Reading a minibinder's interface with an Agaricales F-box protein

The target, an F-box domain-containing protein from Agaricales: MESSWHLPDEIIKEILTPALQVPDEIFSDTGSVSPFATYDESTSALLVVCKSWLRVSTPLLYNVVVLRSKAQAQALARSLCGNKLLGTFIKKLRLEGSFGPSIEKIVNLAPNITDLCLTLNIWSSDSVSGIRRAFPKMNPRRLVICDSNQRHSDNNPGRELCDALLLWIRTWNQESLIGGLAHRAES

The starting minibinder, 69 residues long: MSKEYREALEIGKRFVSKPTAEHVVRVLYSYAKENVPDEEIGEFLDEYLGEFIRFYNFVMSIRNEGFDL

This is the structural model for those sequences.
Amino acid sequence: MESSWHLPDEIIKEILTPALQVPDEIFSDTGSVSPFATYDESTSALLVVCKSWLRVSTPLLYNVVVLRSKAQAQALARSLCGNKLLGTFIKKLRLEGSFGPSIEKIVNLAPNITDLCLTLNIWSSDSVSGIRRAFPKMNPRRLVICDSNQRHSDNNPGRELCDALLLWIRTWNQESLIGGLAHRAES
Amino acid sequence: MSKEYREALEIGKRFVSKPTAEHVVRVLYSYAKENVPDEEIGEFLDEYLGEFIRFYNFVMSIRNEGFDL
Repeated sequence: MESSWHLPDEIIKEILTPALQVPDEIFSDTGSVSPFATYDESTSALLVVCKSWLRVSTPLLYNVVVLRSKAQAQALARSLCGNKLLGTFIKKLRLEGSFGPSIEKIVNLAPNITDLCLTLNIWSSDSVSGIRRAFPKMNPRRLVICDSNQRHSDNNPGRELCDALLLWIRTWNQESLIGGLAHRAES
Repeated sequence: MSKEYREALEIGKRFVSKPTAEHVVRVLYSYAKENVPDEEIGEFLDEYLGEFIRFYNFVMSIRNEGFDL
């Protein structure tokens, strides 16, 4: 006799929605230390993952995307290229760096982004071409700008990012702006 | 609250935050009371809380290392 228990998708969704939620104060955190910097130290026993939990969770997992490295951006771009439906779930995108051409690929495959959080604290060796090319392809309703106390934005890539952002922000139907470009606009 | 509810909650709190454990156990217990014979509720909670914890830890691992699925 096998168990007759069945956990409906609606109950799994009720469990997972608040558990997988990224709180807005964490998503929009403009502090100099990322709230996402701490890694979970658990070793994964990843051989067995229940398919119903994975199926129900997929829209929730892709709802808020946080990129902290070029490798993460490349991996996401590969996943979105392999399954174009995944990008449609992305609503909030937080970029903690510039991360090269993968950003344009991601935005091309994520037509529903309503919230963008990005950092102006980038290094002189960073390339901003990917994110600059992404700006005309999006229309976020909310923009959060992380401008740390470190003044690395005095480098050429930082100026290019700020200039591109100021140019394209005028084309966006944004309803909220958090953080600031005020010192840049005054100069 | 029932013995099964309390025992599941104590297990859940060892692996996830208290608010998360309270939420998951409450949802599972409420469903079990309507759909699972009373003598099976303890095993039901053990099975699905365990599945949630394993899944949640898997997800947190992926989120910290990117979307390399």

The site is largely hydrophobic. The binder's second helix lies along the target's Ile11 to Pro18, while its third runs from target Trp5 past Trp53 to Leu61. All structures and binding outcomes here come from computation, and none has been measured. Every replacement is in the binder, and each mutant is compared with the baseline, the best design so far.

1. Q: Assume Glu43Leu + Phe52Ile is introduced. Is binding predicted to drop? A: Yes, steeply. Glu43 rests against target Trp5, and Phe52, on the third helix, nestles among target Ile15, Leu16, Ala19 and Trp53. The mutant cannot be placed reliably on the target. Losing the ring from that greasy pocket is a plausible cause, though the two replacements aren't separated.

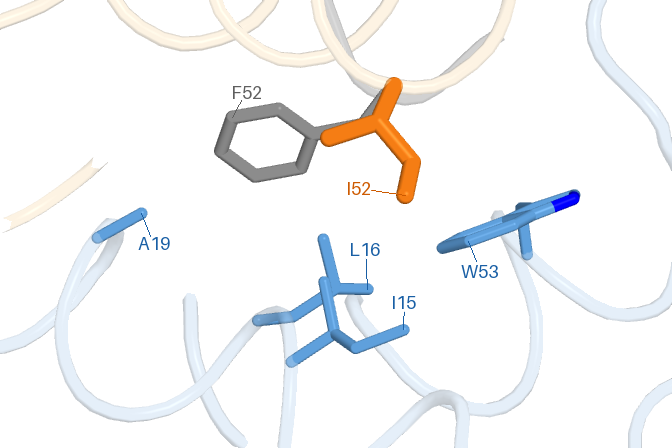
Phe52Ile beside target Ile15, Leu16, Ala19 and Trp53, with the old side chain gray, the new one orange and target residues blue. Dashes in these pictures mark polar contacts in a single prediction; the text counts only contacts that most of the models share.

2. Q: Compared with the baseline, does Phe44Leu improve predicted binding? A: No, it declines. Leucine still meets target Trp5, but binder Glu47 loses that tryptophan and binder Val59 loses target Leu20. A flat ring probably supports Trp5 better than a branched chain does.

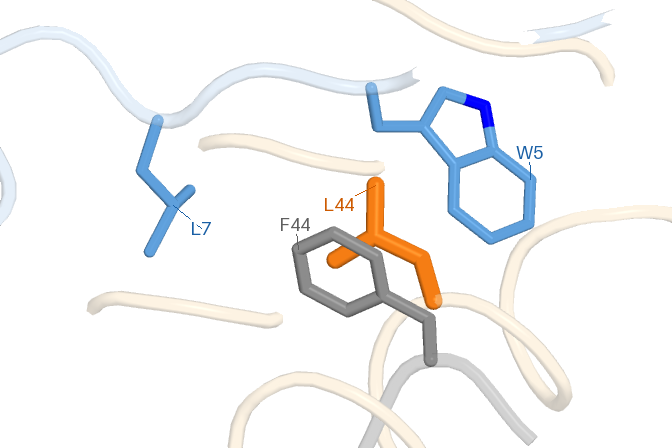
Phe44Leu with target Trp5 and Leu7.

3. Q: Judge Asn64Lys: does modelled binding drop? A: No, it holds steady. Near the third helix's end, Asn64 leans on target Tyr39 and Asp40, which lysine only grazes. That contact seems to matter little, and the starting design stays.

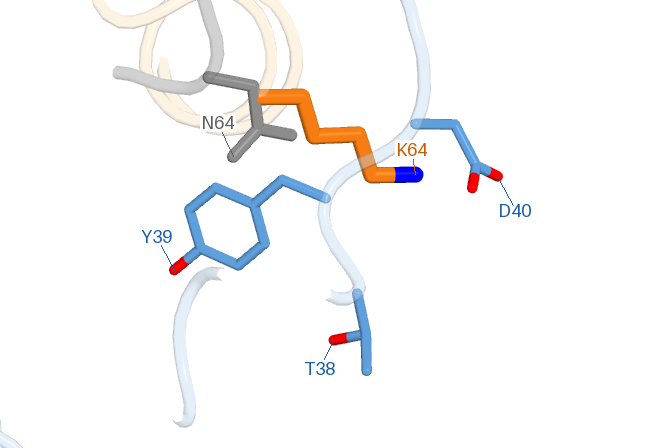
Asn64Lys with target Thr38, Tyr39 and Asp40.

4. Q: Does Glu43Tyr + Glu51Val + Gly66Asp + Phe67Val disrupt the predicted association? A: Yes, severely. Tyr43 hardly reaches target Trp5, and Val51 keeps contact with target Trp53 but loses glutamate's hydrogen bond to it. In the tail, Asp66 gains a hydrogen bond to target Ser69, while Val67 gives up a faint contact with target Val65. No single replacement can be blamed.

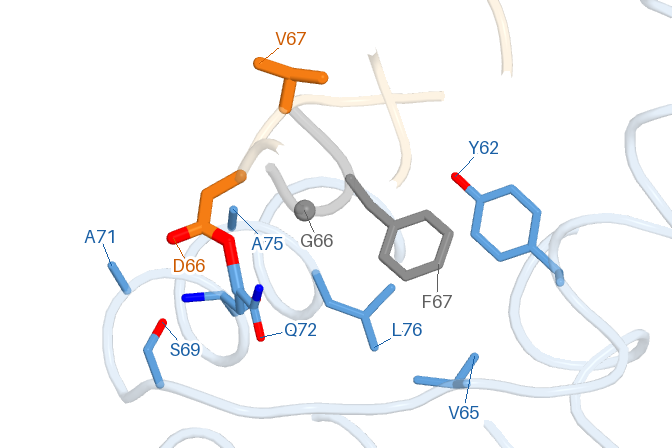
Phe67Val and Gly66Asp with target residues including Val65, Ser69 and Gln72.

5. Q: Suppose Glu51Arg is introduced alone. Is binding expected to fall? A: Yes, it falls. Glu51 lies against target Trp53 and hydrogen-bonds to it, whereas arginine merely brushes target Cys50. Glutamate can accept a hydrogen bond from the indole NH and arginine cannot, which may explain the loss.

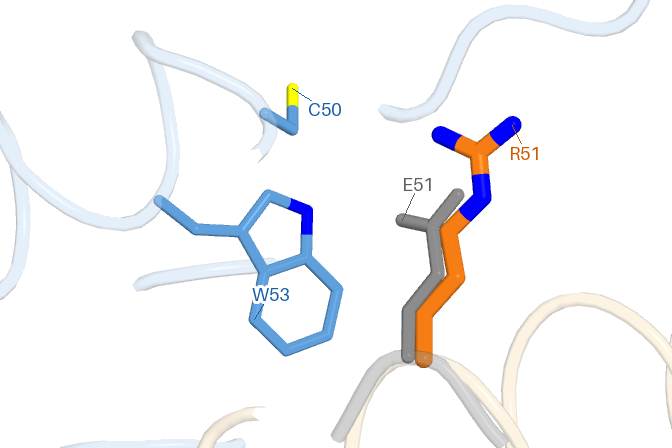
Glu51Arg with target Cys50 and Trp53.

6. Q: Against the baseline, does Phe55Val improve computed binding? A: Yes, it improves. Midway along the third helix, valine keeps target Leu16, Val49 and Trp53 but releases Leu54 and Ser57. Binder Phe58 moves from target Leu46 to Leu54, binder Thr20 gains target Ala19, and binder Ile62 gains target Leu61. The smaller side chain may let the helices settle more snugly. This mutant becomes the baseline.

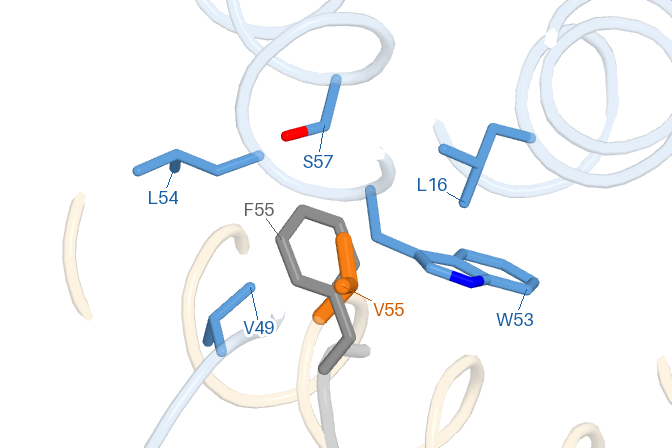
Phe55Val with target Leu16, Val49, Trp53, Leu54 and Ser57.

7. Q: Judge Phe52Thr: does predicted binding drop? A: Yes, sharply. With threonine replacing the ring among target Ile15, Leu16, Ala19 and Trp53, no dependable bound arrangement emerges. This time position 52 changes alone, and a small polar side chain probably leaves its hydrophobic pocket underfilled.

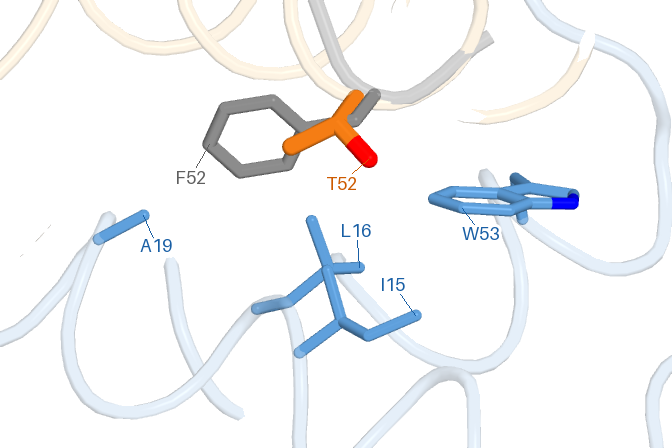
Phe52Thr with target Ile15, Leu16, Ala19 and Trp53.

8. Q: Does Val27Ile + Tyr48Gln + Asn64Arg + Phe67Tyr disrupt the modelled association? A: No, it promotes it. Ile27 keeps target Glu14 and Ile15. Gln48 no longer lies against target Trp5 but retains the hydrogen bond to its backbone. Arg64 preserves the baseline's contacts with target Tyr39 and Gln72. Position 67, by now nestled against target Tyr62, Val65 and Leu76, trades target Leu61 for Leu67. Elsewhere, hydrogen bonds are both gained and lost, so the contacts offer no clear cause. All four replacements carry forward, sharing the credit.

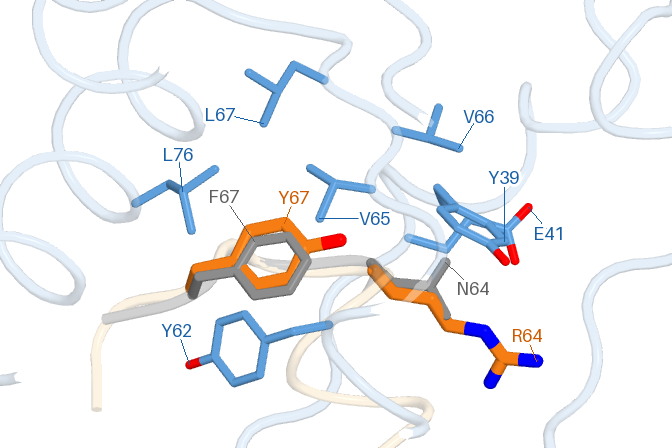
Phe67Tyr and Asn64Arg with target residues including Tyr39, Tyr62, Val65, Leu67 and Leu76.

9. Q: Assume Tyr31Gln + Glu43Pro + Val55Leu + Phe58Asp is introduced. Is binding predicted to drop? A: No, it stays level. Gln31 loses target Pro8, and Pro43 leaves target Trp5. Leu55 adds target Leu16 and Ser57, while Asp58 swaps target Leu54 for Leu46 and Leu47, hydrogen-bonding to the latter's backbone. Gains and losses may cancel, and the baseline stands.

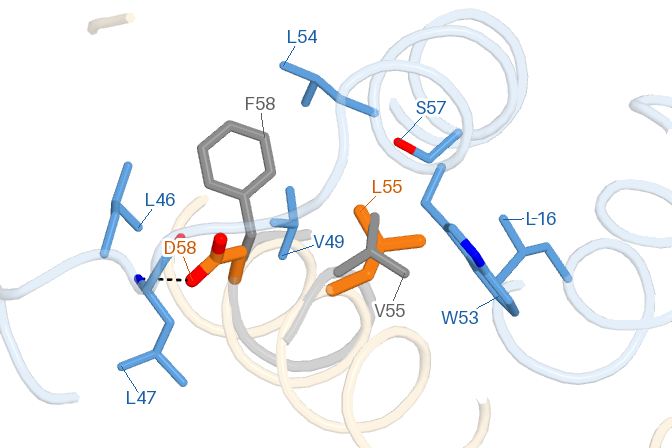
Val55Leu and Phe58Asp with target residues including Leu16, Leu46, Leu47, Leu54 and Ser57.

10. Q: Next to the baseline, does Met60Lys show better predicted binding? A: No, it declines. Met60 only skims target Ala19 and Leu20, and lysine makes no lasting contact. So small a loss explains little, though a charge may be unwelcome beside this nonpolar patch.

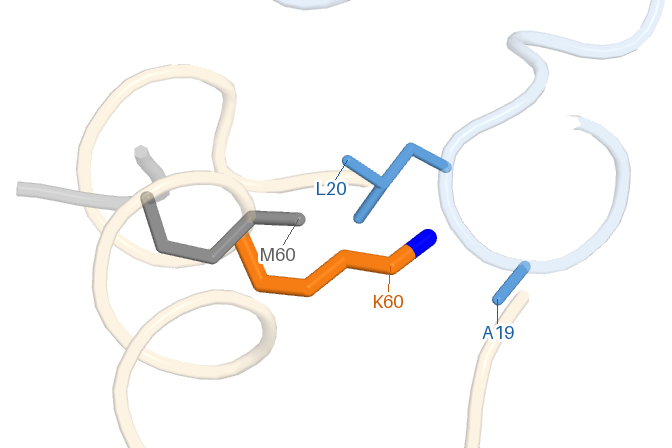
Met60Lys with target Ala19 and Leu20.

11. Q: Judge His23Phe + Gln48Val + Arg63Trp + Leu69Arg: does computed binding drop? A: Yes, heavily. In the baseline, His23 hydrogen-bonds to the target backbone at Glu14 and Ile15, Gln48 at Trp5, and Arg63 at Leu20 and Leu60, while Leu69 touches target Tyr62. The mutant has no trustworthy placement. Removing these polar anchors together is a likely reason, but their individual importance is unresolved.

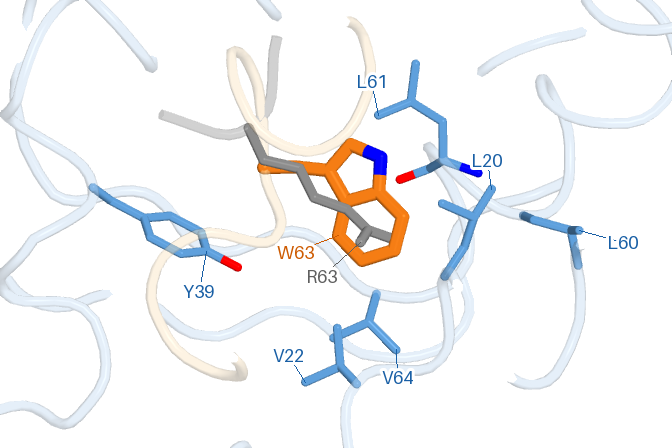
Arg63Trp, overlaid on the earlier design's pose, with target residues including Leu20, Leu60 and Leu61.

12. Q: Does Val55Thr + Glu65Asn disrupt the predicted association? A: No, it strengthens it. Threonine, shaped much like valine, holds target Val49 and Trp53 and regains Leu16, while binder Phe58 picks up Val49. Asn65 abandons glutamate's hydrogen bond to target Ser42. Better seating around position 55 may outweigh that loss, although neither replacement is tested alone. Both join the baseline.

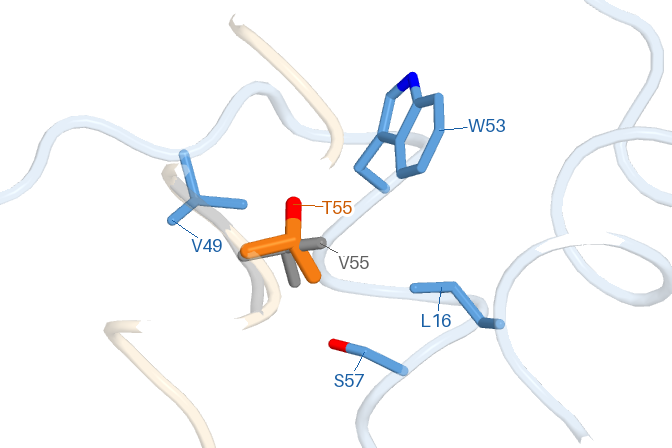
Val55Thr with target Leu16, Val49, Trp53 and Ser57.

13. Q: Suppose Thr55Leu is introduced. Is binding expected to fall? A: Yes, it falls. Leucine keeps threonine's partners and adds target Ser57, but binder Glu51 loses target Cys50 and binder Tyr56 loses target Ala19. A longer side chain may prop the surfaces apart. If so, the accompanying replacements could have masked leucine's cost in mutant 9.

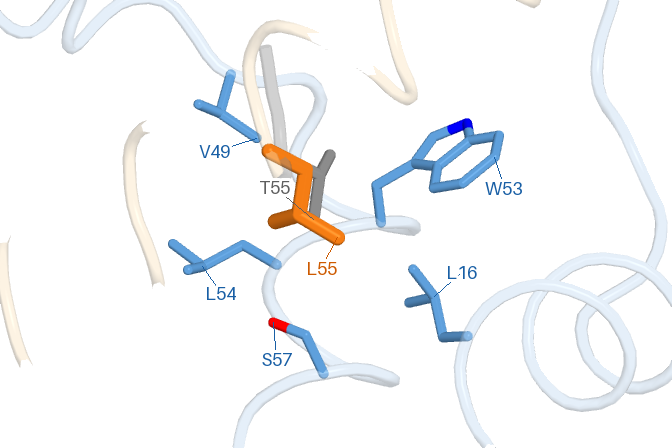
Thr55Leu with target Leu16, Val49, Trp53, Leu54 and Ser57.

14. Q: Compared with the baseline, does Ser61Arg improve modelled binding? A: No, it is on a par. Serine has no persistent partner, whereas arginine reaches target Leu47, as binder Phe58 now does too. These contacts at the interface's rim apparently add little, and Ser61 stays.

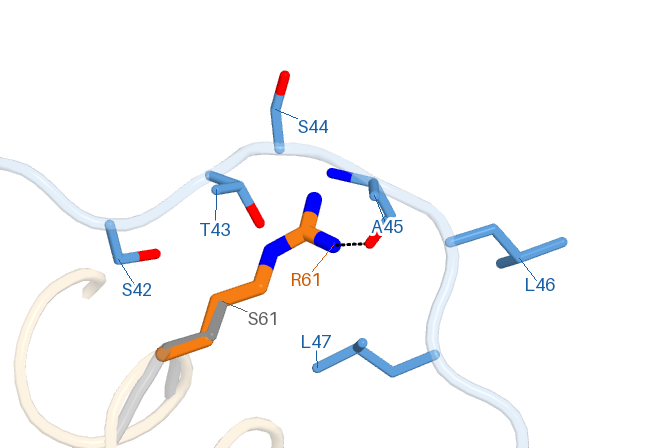
Ser61Arg with the target loop from Ser42 to Leu47.

15. Q: Judge Gln48Tyr + Glu51Leu + Val59Tyr + Arg64Leu: does predicted binding drop? A: Yes, by a wide margin. Tyr48 spreads over target Trp5, Leu7 and Trp53 but loses the hydrogen bond to Trp5's backbone. Leu51 loses target Cys50, and Leu64 loses its backbone hydrogen bond to target Gln72. Tyr59 adds hydrogen bonds to target Ser57 and Thr58, yet binder Thr55 slips off target Val49 and binder Arg63 off the backbone of target Leu60. Crowding is plausible, with no culprit isolated.

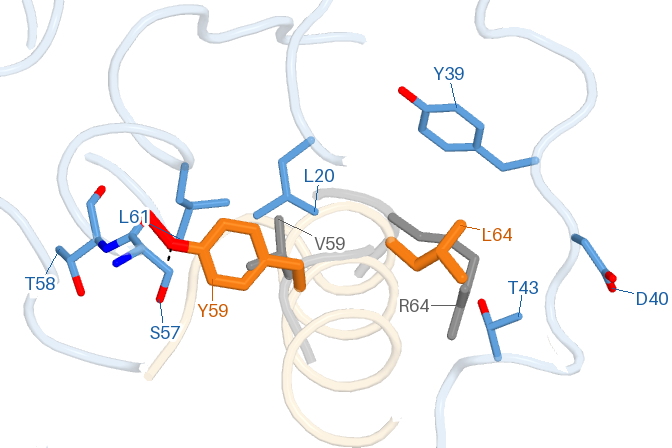
Val59Tyr and Arg64Leu with target residues including Leu20, Tyr39, Ser57, Thr58 and Leu61.

16. Q: Does Phe52Tyr disrupt the computed association? A: Yes, it weakens it. Tyrosine meets the same target Ile15, Leu16, Ala19 and Trp53, though binder Thr20 loses Ala19. The added hydroxyl finds no hydrogen-bond partner on the target, so burying it probably carries a cost.

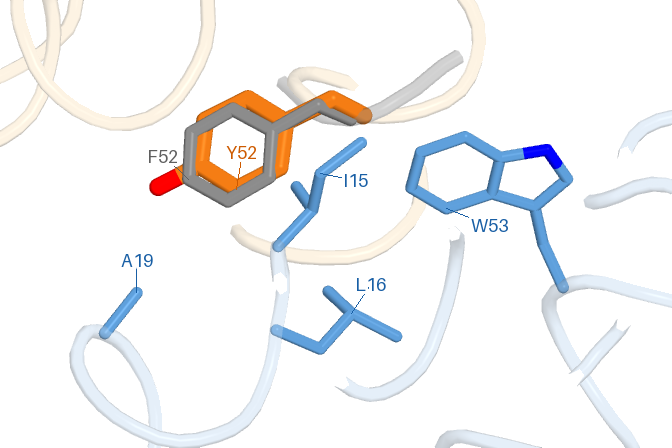
Phe52Tyr with target Ile15, Leu16, Ala19 and Trp53.

17. Q: Assume Asn57Leu + Asp68Ser is introduced. Is binding predicted to drop? A: No, it stays about level. Position 57 only grazes target Leu47 either way. In the tail, Ser68 gives up aspartate's salt bridge with target Arg78 and lightly brushes target Ala75. The bridge may contribute little, and the baseline is kept.

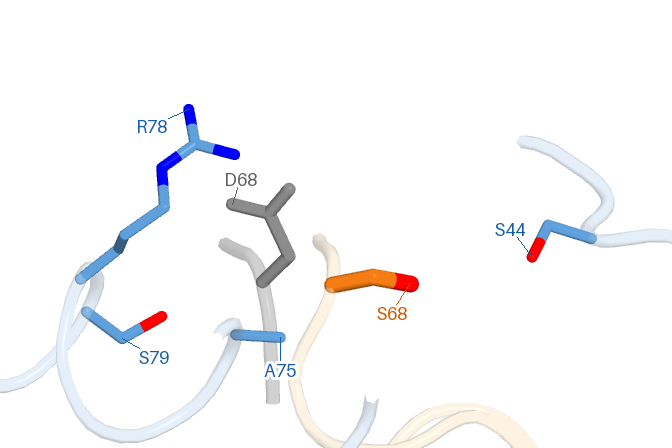
Asp68Ser with target Ser44, Ala75, Arg78 and Ser79.

The best design is mutant 12, which carries Val27Ile + Tyr48Gln + Phe55Thr + Asn64Arg + Glu65Asn + Phe67Tyr relative to the start. It is predicted to bind far better than the starting design, through a confidently modelled interface.

Its sequence: MSKEYREALEIGKRFVSKPTAEHVVRILYSYAKENVPDEEIGEFLDEQLGEFIRTYNFVMSIRRNGYDL

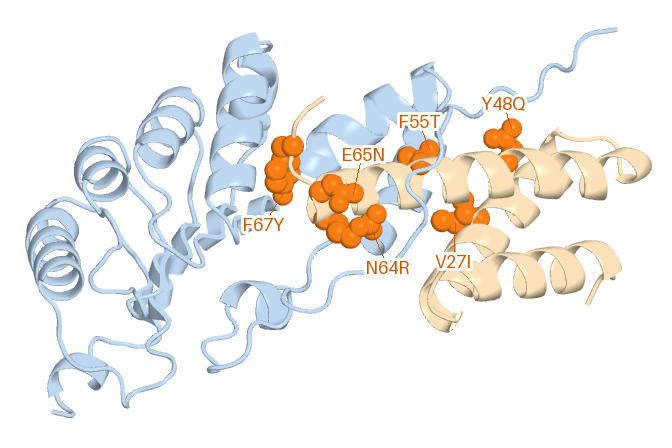
The final complex, with the target pale blue, the binder pale orange and side chains that differ from the start as orange spheres.

So what does this target want? The predictions favor a hydrophobic core with carefully sized side chains. Binder position 52 does best as phenylalanine, filling the pocket of target Ile15, Leu16, Ala19 and Trp53. Position 55 prefers something short and branched, threonine or valine, against target Leu16, Val49 and Trp53. Phe44 beside target Trp5, Glu51 beside target Trp53 and Met60 near target Leu20 each beat the substitute tried alone.

Around that core, the favored design bonds to the target's backbone through His23, Gln48 and Arg63, sets Ile27 against target Ile15 and Val59 against target Leu20 and Leu61, and tucks Tyr67 against target Tyr62, Val65 and Leu76. The evidence for these comes only from combined replacements. Positions 57, 61 and 68 look more forgiving.

The predictions argue against shrinking the ring at 44, shrinking or hydroxylating the one at 52, adding bulk at 55, and putting positive charge at 51 or 60. They favor a snug fit across the whole interface over extra contacts for any one side chain.